User: What surface of the target does this minibinder cover?

Expert: The target is an IS200-like transposase from Prevotellaceae. The binder lies across a helical stretch near its N-terminus, the side of some strands, and a loop leading into a later helix. Nothing here is measured in a lab: both the structures and the outcomes are computed.

User: Here are the sequences.

Target: MEESKTYPGDSDFATFRVIILGGADVLSYLCRMKREIYESQKAFAGEKKPSMLRRCVGHDYTERMMYMVTMVTEGRRPLFGTVVGRSDAPADSQEAPRIELSPLGQRVYDEWWGIPQYYPQVEIVALQMMPDHLHGIIFIKEKMEKDLSRIIRGFKTGCNRSYRELCLGISYSSVATQSRLTGPEMQSSNHQVEDRTHGLLFARGFNDKLLLRKGQLQCWLDYLHDNPRRLLMKREQPALFRVQRGLVVGRQQFSAIGNRFLLERPIRIQVQCSRSLTDEQIAEKQRVWLQQARSGAVLVSPCISRGEKLVMRAAFEEGLPIIVLQENGFTDLAKPGGRRMDACARGQLLLLAPWEHHNERITIRRTQCLALNDMARMICE

Starting binder: MTRLERTILSFAQKITAALKNGYSKRAKDLMYIVTYLPEGSLDKVLRIVFDIIVENGIKIVEKD

This is the structural model for those sequences.
């Protein structure tokens, strides 16, 4: 038997596919068991733990699985580097959003990609370094004796050696004589004695998310890749992403996130649809409202009825200017998620909340729906 | 090119390199990772790998 194989001939992709895949285990193993474990976690009632200490109950972390992990520096110190560029720069330009790693950041980067040298059953899929944290995607290819936590502990130990050398001066005199500036607070390595929490690079624990379904990997890859740009967006235009309190429109006070100047547009139109409208009637109203928005109107709605949700989603997806009222208020650290962040950054979106934030999931009451629609009408006066 | 299309191309290039160099276990591991991409991604990756191999006359080597 020859150890080398020639490609099996001309253009028969189907034959190539069968040969390369070899068997069913690539396609059949992946997702079934992990979804069952995920659903079982929802049923558990128990002591609430910080997100960096939580694990999926019932999952065996020695098993084959892919994880997205997050680790933060102790004290959220910006030790790994600086994000540079412009948030709107093309991805292949000199100004593309990116992290420029510090010497410590580079050591941590290398340590992450080096994990398979210590654990051959591990594949590293991705890493995004940020100044005070990292996100990594790690694949345990086959069952191991050591679980994910042991792998991460080993990684942190290796990073701590670099941290002690570069920032704390295990041989204190050599670090002090180098005068390396990784940040203003890191000029003296003697801070170990005065602040024992800074003797370690990372905060305790890590967050993990199991990848259980087709498509989740690409979602996480997009998220990781987009982190530098999202940081720059917040830095460049903090007012668009900071919760504004006490915003008065007419007789009503709101908390707001987004482009407040949408309230100053000369034409603001309420999107309100009776629940009794047929799909054909909703579609006709949608055509009219979208055309008005394309001509410069701002569409305003609390998105209560099915028709209102459909119209406002269509306007949002087309990039048209909208103001959305919501029942739940904002915490001080609230930020728009997902595509709403991009919409805020380009000035497309304003979110308004007339009431305070609540943690409980509640069903909005009819009186609140009526009040929100009355507020939307007032905004459009 | 969409971000998914770039991801698919990247995996196809890595798998082709692994096959060319005789790292069949690595190629299989990469294909397992591709199964976490949206439905149909593995076939798209394998189509690209096949096309590269045919176009460039690459011989697939097995070392393990």
């Amino acid at each position: 038997m020859e150890e080398s194989k020639t490609y099996p001939g001309d253009s028969d992709f189907a034959t190539f596919r069968v040969i390369i895949l070899g068997g069913a285990d690539v396609l059949s193993y992946l997702c079934r068991m992990k979804r069952e474990i995920y659903e079982s976690q929802k049923a558990f009632a128990g002591e609430k733990k910080p997100s960096m200490l939580r694990r999926c109950v019932g999952h065996d972390y020695t098993e084959r699985m892919m994880y997205m992990v997050t680790m933060v520096t102790e004290g959220r110190r910006p030790l790994f580097g600086t994000v540079v560029g412009r948030s709107d720069a093309p991805a292949d330009s000199q100004e593309a959003p990116r992290i420029e790693l510090s010497p410590l950041g580079q050591r941590v980067y290398d340590e992450w990609w080096g994990i398979p040298q210590y654990y051959p059953q591990v594949e590293i899929v991705a890493l995004q370094m940020m100044p005070d944290h990292l996100h990594g995607i790690i694949f345990i290819k086959e069952k191991m004796e050591k679980d994910l936590s042991r792998i991460i502990r080993g990684f942190k130990t290796g990073c701590n050696r670099s941290y002690r050398e570069l920032c704390l001066g295990i041989s204190y005199s050599s670090v002090a004589t180098q005068s390396r500036l990784t940040g203003p607070e890191m000029q003296s390595s003697n801070h170990q004695v005065e602040d024992r929490t800074h003797g370690l690079l990372f905060a305790r624990g890590f967050n993990d998310k199991l990848l259980l379904r087709k498509g989740q990997l690409q979602c996480w890859l997009d998220y990781l890749h987009d982190n530098p740009r999202r940081l720059l967006m917040k830095r460049e235009q903090p007012a668009l992403f900071r919760v504004q309190r006490g915003l008065v429109v007419g007789r009503q006070q709101f908390s707001a996130i987004g482009n407040r100047f949408l309230l100053e547009r000369p034409i603001r139109i309420q999107v309100q649809c009776s629940r009794s409208l047929t799909d054909e009637q909703i579609a006709e109203k949608q055509r009219v409202w979208l055309q008005q928005a394309r001509s410069g109107a701002v569409l305003v709605s609390p998105c209560i009825s099915r028709g209102e949700k459909l119209v406002m989603r269509a306007a949002f997806e087309e990039g048209l200017p909208i103001i959305v009222l919501q029942e739940n208020g904002f915490t001080d650290l609230a930020k728009p998620g997902g595509r709403r962040m991009d919409a805020c950054a380009r000035g497309q979106l304003l979110l308004l909340a007339p009431w305070e934030h609540h943690n409980e999931r509640i069903t909005i009451r009819r009186t609140q729906c009526l009040a929100l629609n009355d507020m939307a009408r007032m905004i459009c006066e | 090119m969409t971000r998914l299309e770039r991801t698919i191309l990247s995996f196809a290039q890595k798998i082709t390199a692994a096959l060319k160099n005789g790292y069949s276990k690595r190629a299989k591991d990469l294909m397992y990772i591709v199964t976490y991409l949206p439905e149909g991604s593995l076939d798209k990756v394998l189509r690209i790998v096949f096309d590269i191999i045919v176009e460039n006359g690459i011989k697939i080597v097995e070392k393990d």

The first replacement is I33L. Ile33, in the binder's second helix, rests against the target's Met66, Glu123, Val125 and Phe139. I'm tempted to drop this mutant. Would that mean missing a better binder?

Expert: No, drop it; predicted binding declines. Leu33 keeps the hydrophobic partners but loses Glu123. Elsewhere, the binder's Thr35 loses a backbone hydrogen bond to the target's Lys214, while its Glu39 gains a salt bridge there. Isoleucine's branching probably fits these strands better. The starting design remains the current lead.

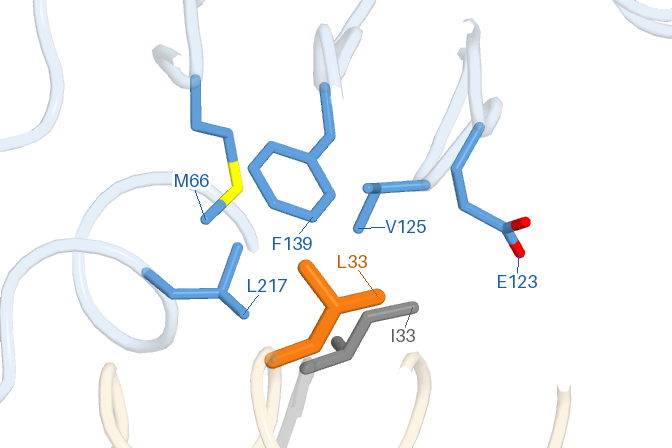
I33L near the target's Met66, Glu123, Val125 and Phe139, with the old side chain gray, the new one orange and target residues blue. Dashes in these pictures mark polar contacts in a single prediction; the text counts only contacts that most of the models share.

User: Next come Y36F and F50H together. Tyr36, in the second helix, touches the target's Leu30, Met66, Leu211 and Leu217, with a backbone hydrogen bond to Gly215. Phe50, in the third, touches the target's Asp12, Phe13 and Phe16. Does the pair make association less stable?

Expert: No, association is predicted to become more stable. Phe36 trades Leu30 for Leu212 and adds a backbone hydrogen bond to Leu217. His50 keeps the old partners and hydrogen-bonds to the backbone of the target's Ser11. Shedding a hydroxyl may suit the greasy pocket, and histidine the more polar edge, but their contributions can't be separated. Both enter the current lead.

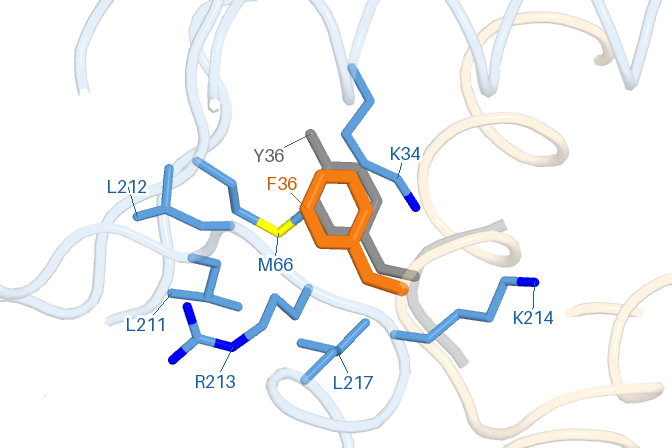
Y36F among the target's Met66, Leu211, Leu212 and Leu217.

User: In the binder's tail, Glu62 forms a salt bridge with the target's Lys5, and Lys63 grazes its Glu2. True or false: E62Q with K63W would favor binding relative to the current lead.

Expert: False; predicted binding is about the same. Gln62 has no lasting partner, while Trp63 lies against the target's Ile19, Ile20 and Val26 and hydrogen-bonds to the backbone of both isoleucines. Gain and loss may cancel, or the tail may contribute little. Neither replacement is kept.

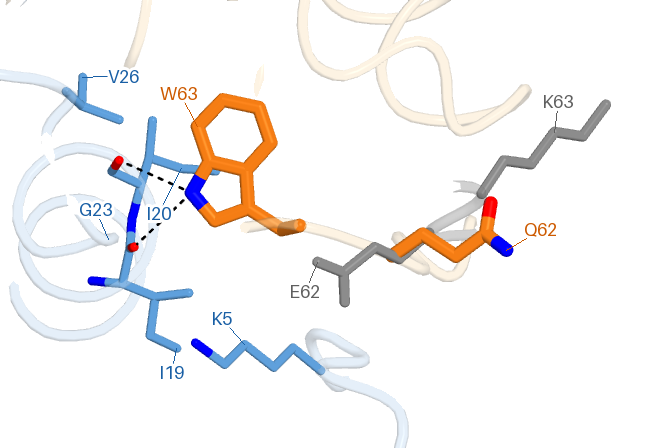
K63W and E62Q near the target's Lys5, Ile19, Ile20 and Val26, with the old binder laid onto the new pose.

User: Now L4A with F36S. Leu4, in the first helix, leans on the target's Gln218, and Phe36 sits among its Met66, Leu211, Leu212 and Leu217. Would one anticipate weaker binding in the predictions?

Expert: Yes, much weaker binding is predicted. The mutant has no reliably modelled placement, so new contacts can't be described. A small, polar serine would probably leave the hydrophobic pocket empty, though shortening Leu4 could contribute too. The current lead stands.

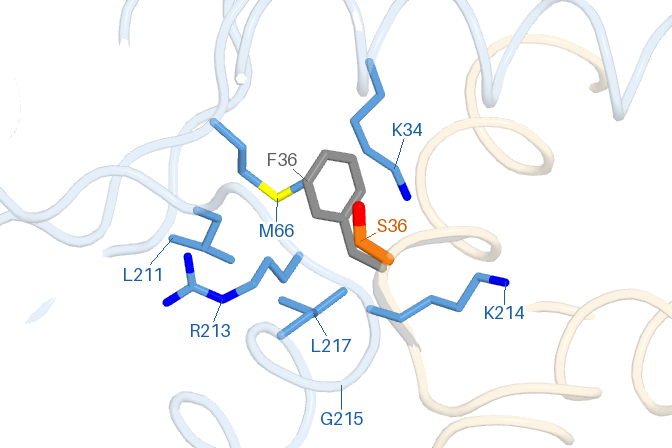
F36S near the target's Met66, Leu211 and Leu217, with the mutant laid onto the earlier design's pose.

User: Phe11, in the first helix, only brushes the target's Leu217, and Asp43, in the third, pairs with its Arg17. Do F11L and D43Q together bring about stronger predicted binding?

Expert: No, predicted binding weakens sharply. Leu11 makes no consistent contact, and Gln43 just reaches the target's Lys34. The binder shifts, losing its packing on the target's Ile20 and Leu21. The missing salt bridge could be responsible, as could altered packing within the binder around position 11. Both are set aside.

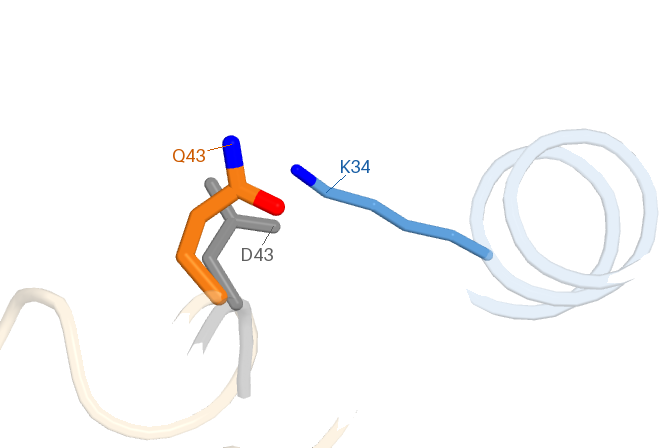
D43Q near the target's Lys34, with the old binder laid onto the new pose.

User: Glu55, in the third helix, has no regular contact with the target. If we introduce E55K, should we expect improvement?

Expert: No, expect no meaningful change. Lys55 also stays clear of the target, which probably explains why reversing the charge matters so little. Glu55 stays.

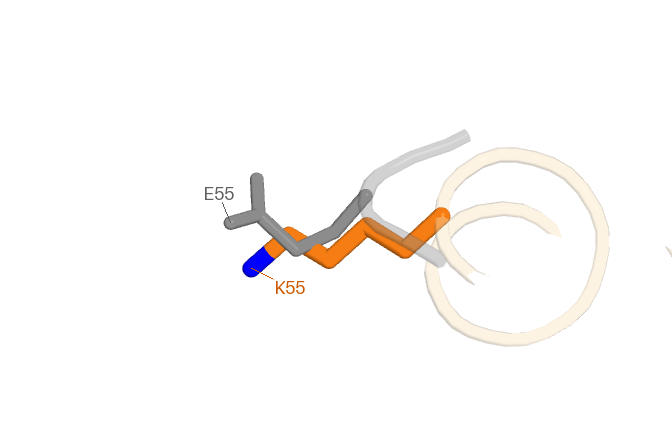
E55K, with no target residue close enough to be drawn.

User: Arg3, in the first helix, lies against the target's His225 and hydrogen-bonds to it. Would dropping R3Y mean missing a better binder?

Expert: No, drop it; predicted binding falls steeply. Tyr3 touches the target's Leu221 and His225 without the hydrogen bond, and the binder's Thr7 loses its own to Gln218. With the target's Asp222 and Asp226 nearby, a flexible, positive side chain probably suits this spot better than a ring.

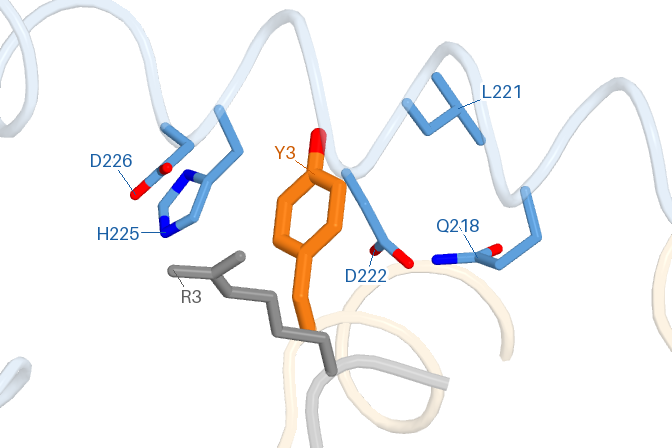
R3Y beside the target's Leu221, Asp222, His225 and Asp226.

User: Back to the binder's Phe36, in its pocket of methionine and leucines. Does F36L make association less stable?

Expert: Yes, it is predicted to become far less stable. Leu36 keeps those partners, and even adds the target's Lys34 and a backbone hydrogen bond to Gln216, although the binder's Ile33 loses Val125. The contacts don't explain so large a decline. Since tyrosine and phenylalanine both work here in the models, the pocket may need a broad, flat ring. Phe36 stays.

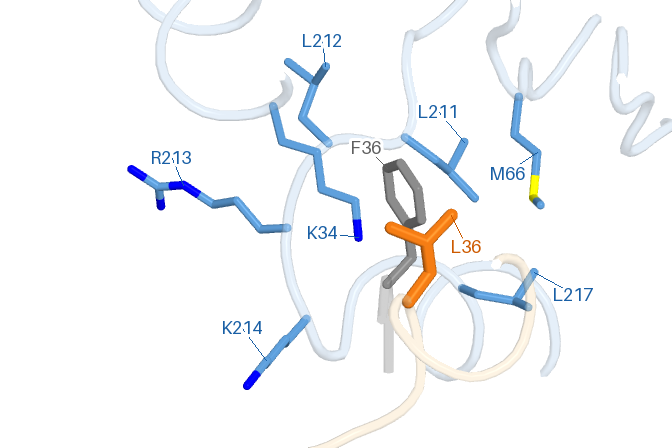
F36L among the target's Lys34, Met66, Leu211, Leu212 and Leu217.

User: Met31, in the second helix, touches the target's Ile20. Glu39, in the following loop, lies along its Lys214 and forms a salt bridge. True or false: M31L with E39D would favor binding.

Expert: False; the pair is predicted to disfavor binding. Leu31 only skims the target's Ile20 and Leu21, and Asp39 keeps the salt bridge but loses the packing. Both side chains are shorter, so lost reach is a plausible cause, despite gains elsewhere such as a salt bridge from the binder's Asp29 to Arg64. Neither is carried forward.

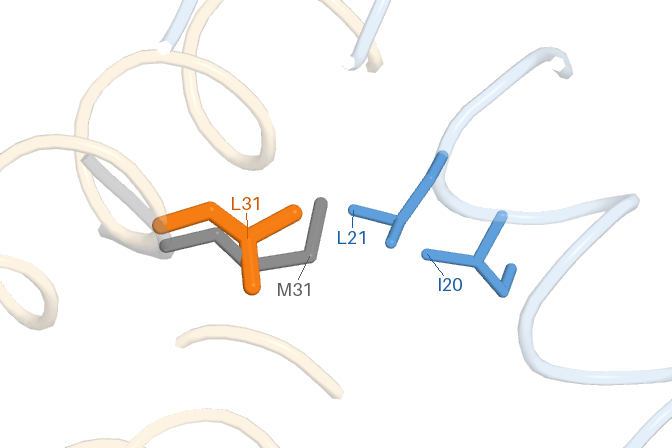
M31L near the target's Ile20 and Leu21.

User: Leu42, in the third helix, rests on the target's Leu27. Is the L42E mutant predicted to bind less well than the current lead?

Expert: No; it is predicted to bind better. Glu42 takes over the salt bridge to the target's Lys214 from Glu39, and the binder's Thr35 regains its backbone hydrogen bond to that lysine. The binder's Tyr32 now covers Leu27, and its Leu19 reaches Phe16. Glutamate may hold the lysine's loop in a more favorable position. L42E joins the current lead.

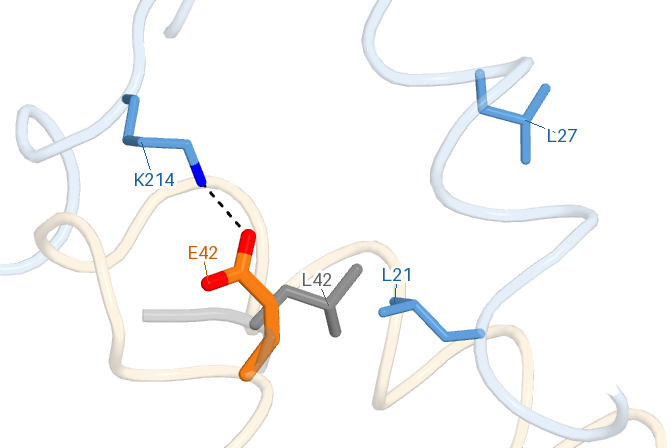
L42E near the target's Leu21, Leu27 and Lys214.

User: Ser24, in the second helix, has no settled partner on the target. Does S24Q bring about stronger predicted binding?

Expert: No; predicted binding roughly matches the current lead. Gln24 touches and hydrogen-bonds to the target's Tyr7, while the binder's His50 loses Asp12. A bond at the rim probably gains little over one to water. Ser24 stays.

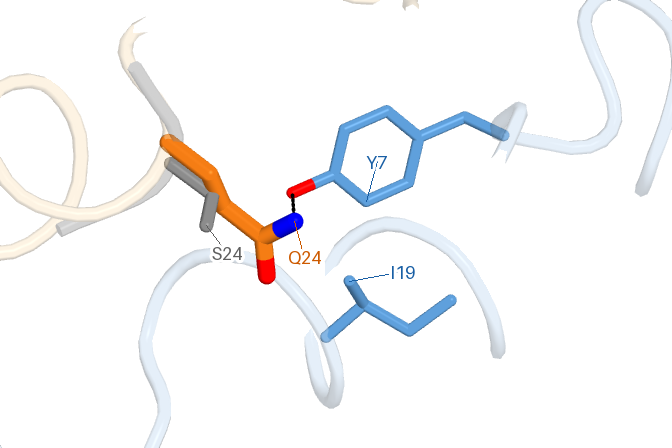
S24Q near the target's Tyr7 and Ile19.

User: Leu37, in the loop after the second helix, touches the target's Leu217 and Gln218, with a backbone hydrogen bond to Gly215. Should we expect L37I to improve the binder?

Expert: No, expect a large decline. Ile37 keeps the packing but loses that hydrogen bond. The binder's Pro38 also leaves Gly215, and its Arg3 stops hydrogen-bonding to His225. Branching next to the backbone probably disturbs the loop's fit, so Leu37 stays.

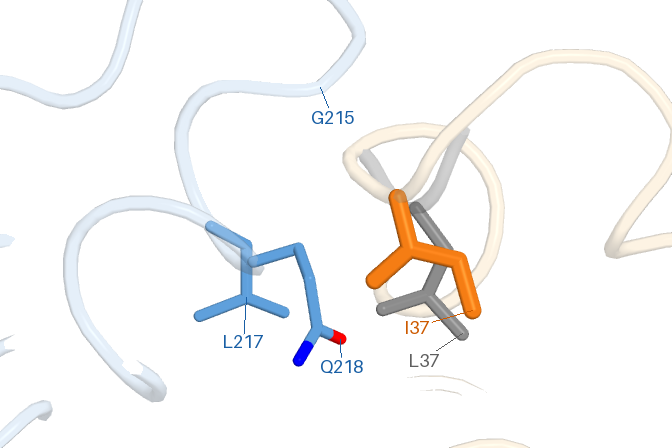
L37I beside the target's Gly215, Leu217 and Gln218.

User: The tail's Glu62 now rests against the target's Lys5. If I discard E62F, do I miss a better binder?

Expert: No, discard it; predicted binding declines. Phe62 settles on the target's Ile19 and Leu21, and the binder shifts, giving up contacts with Phe16, Leu27 and Arg17. Glutamine here was tolerated alongside K63W, so the ring's pull toward another site seems a likelier cause than the lost charge.

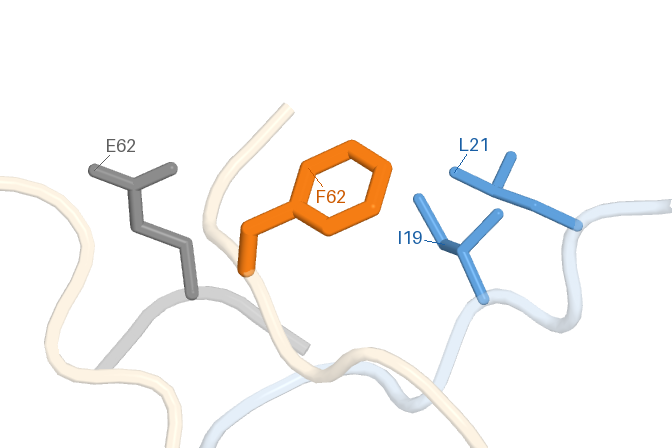
E62F near the target's Ile19 and Leu21, with the old binder laid onto the new pose.

User: Val54, in the third helix, scarcely meets the target's Gly9. Does V54T make association less stable?

Expert: No, predicted stability is about the same. Thr54 grazes Gly9 just as lightly, so a similarly sized polar side chain probably changes little. Val54 stays.

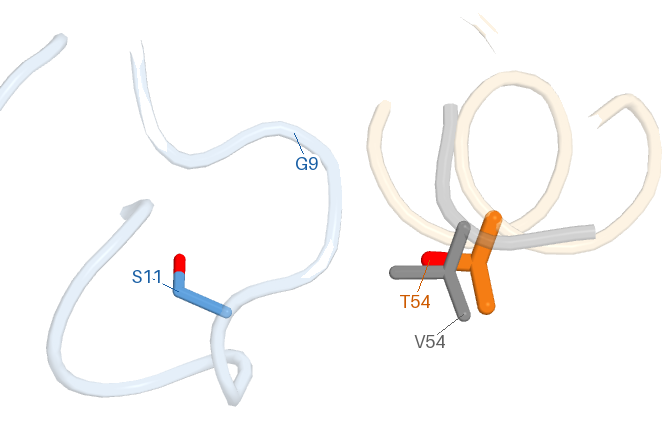
V54T near the target's Gly9 and Ser11.

User: Which design comes out best overall?

Expert: The one carrying Y36F, L42E and F50H. It is predicted to bind far better than the start, with a confidently modelled interface.

Final binder: MTRLERTILSFAQKITAALKNGYSKRAKDLMYIVTFLPEGSEDKVLRIVHDIIVENGIKIVEKD

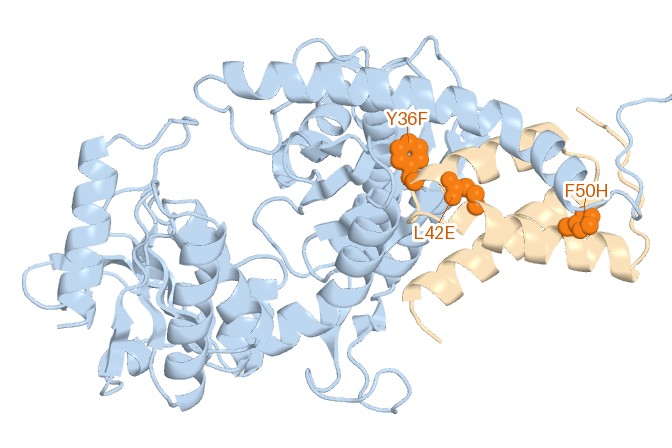
The whole final complex, with the target pale blue, the binder pale orange and side chains that differ from the start as orange spheres.

User: So what does this target want from a binder?

Expert: The predictions favor an aromatic ring at binder position 36, among the target's Met66, Leu211, Leu212 and Leu217. They favor isoleucine at 33 against the strands, and leucine at 37, whose backbone bonds to the target's Gly215. Around this center they favor glutamate at 42 for the target's Lys214 and arginine at 3 for its His225 and Asp226.

Support comes only from paired replacements for histidine at binder position 50, against the target's Phe13 and Phe16, aspartate at 43 facing its Arg17, and the longer Met31 and Glu39.

The predictions argue against smaller side chains at 36, swapping leucine and isoleucine at 33 or 37, tyrosine at 3 and phenylalanine at 62. Binder positions 24, 54 and 55 tolerate the replacements tried, with no predicted gain.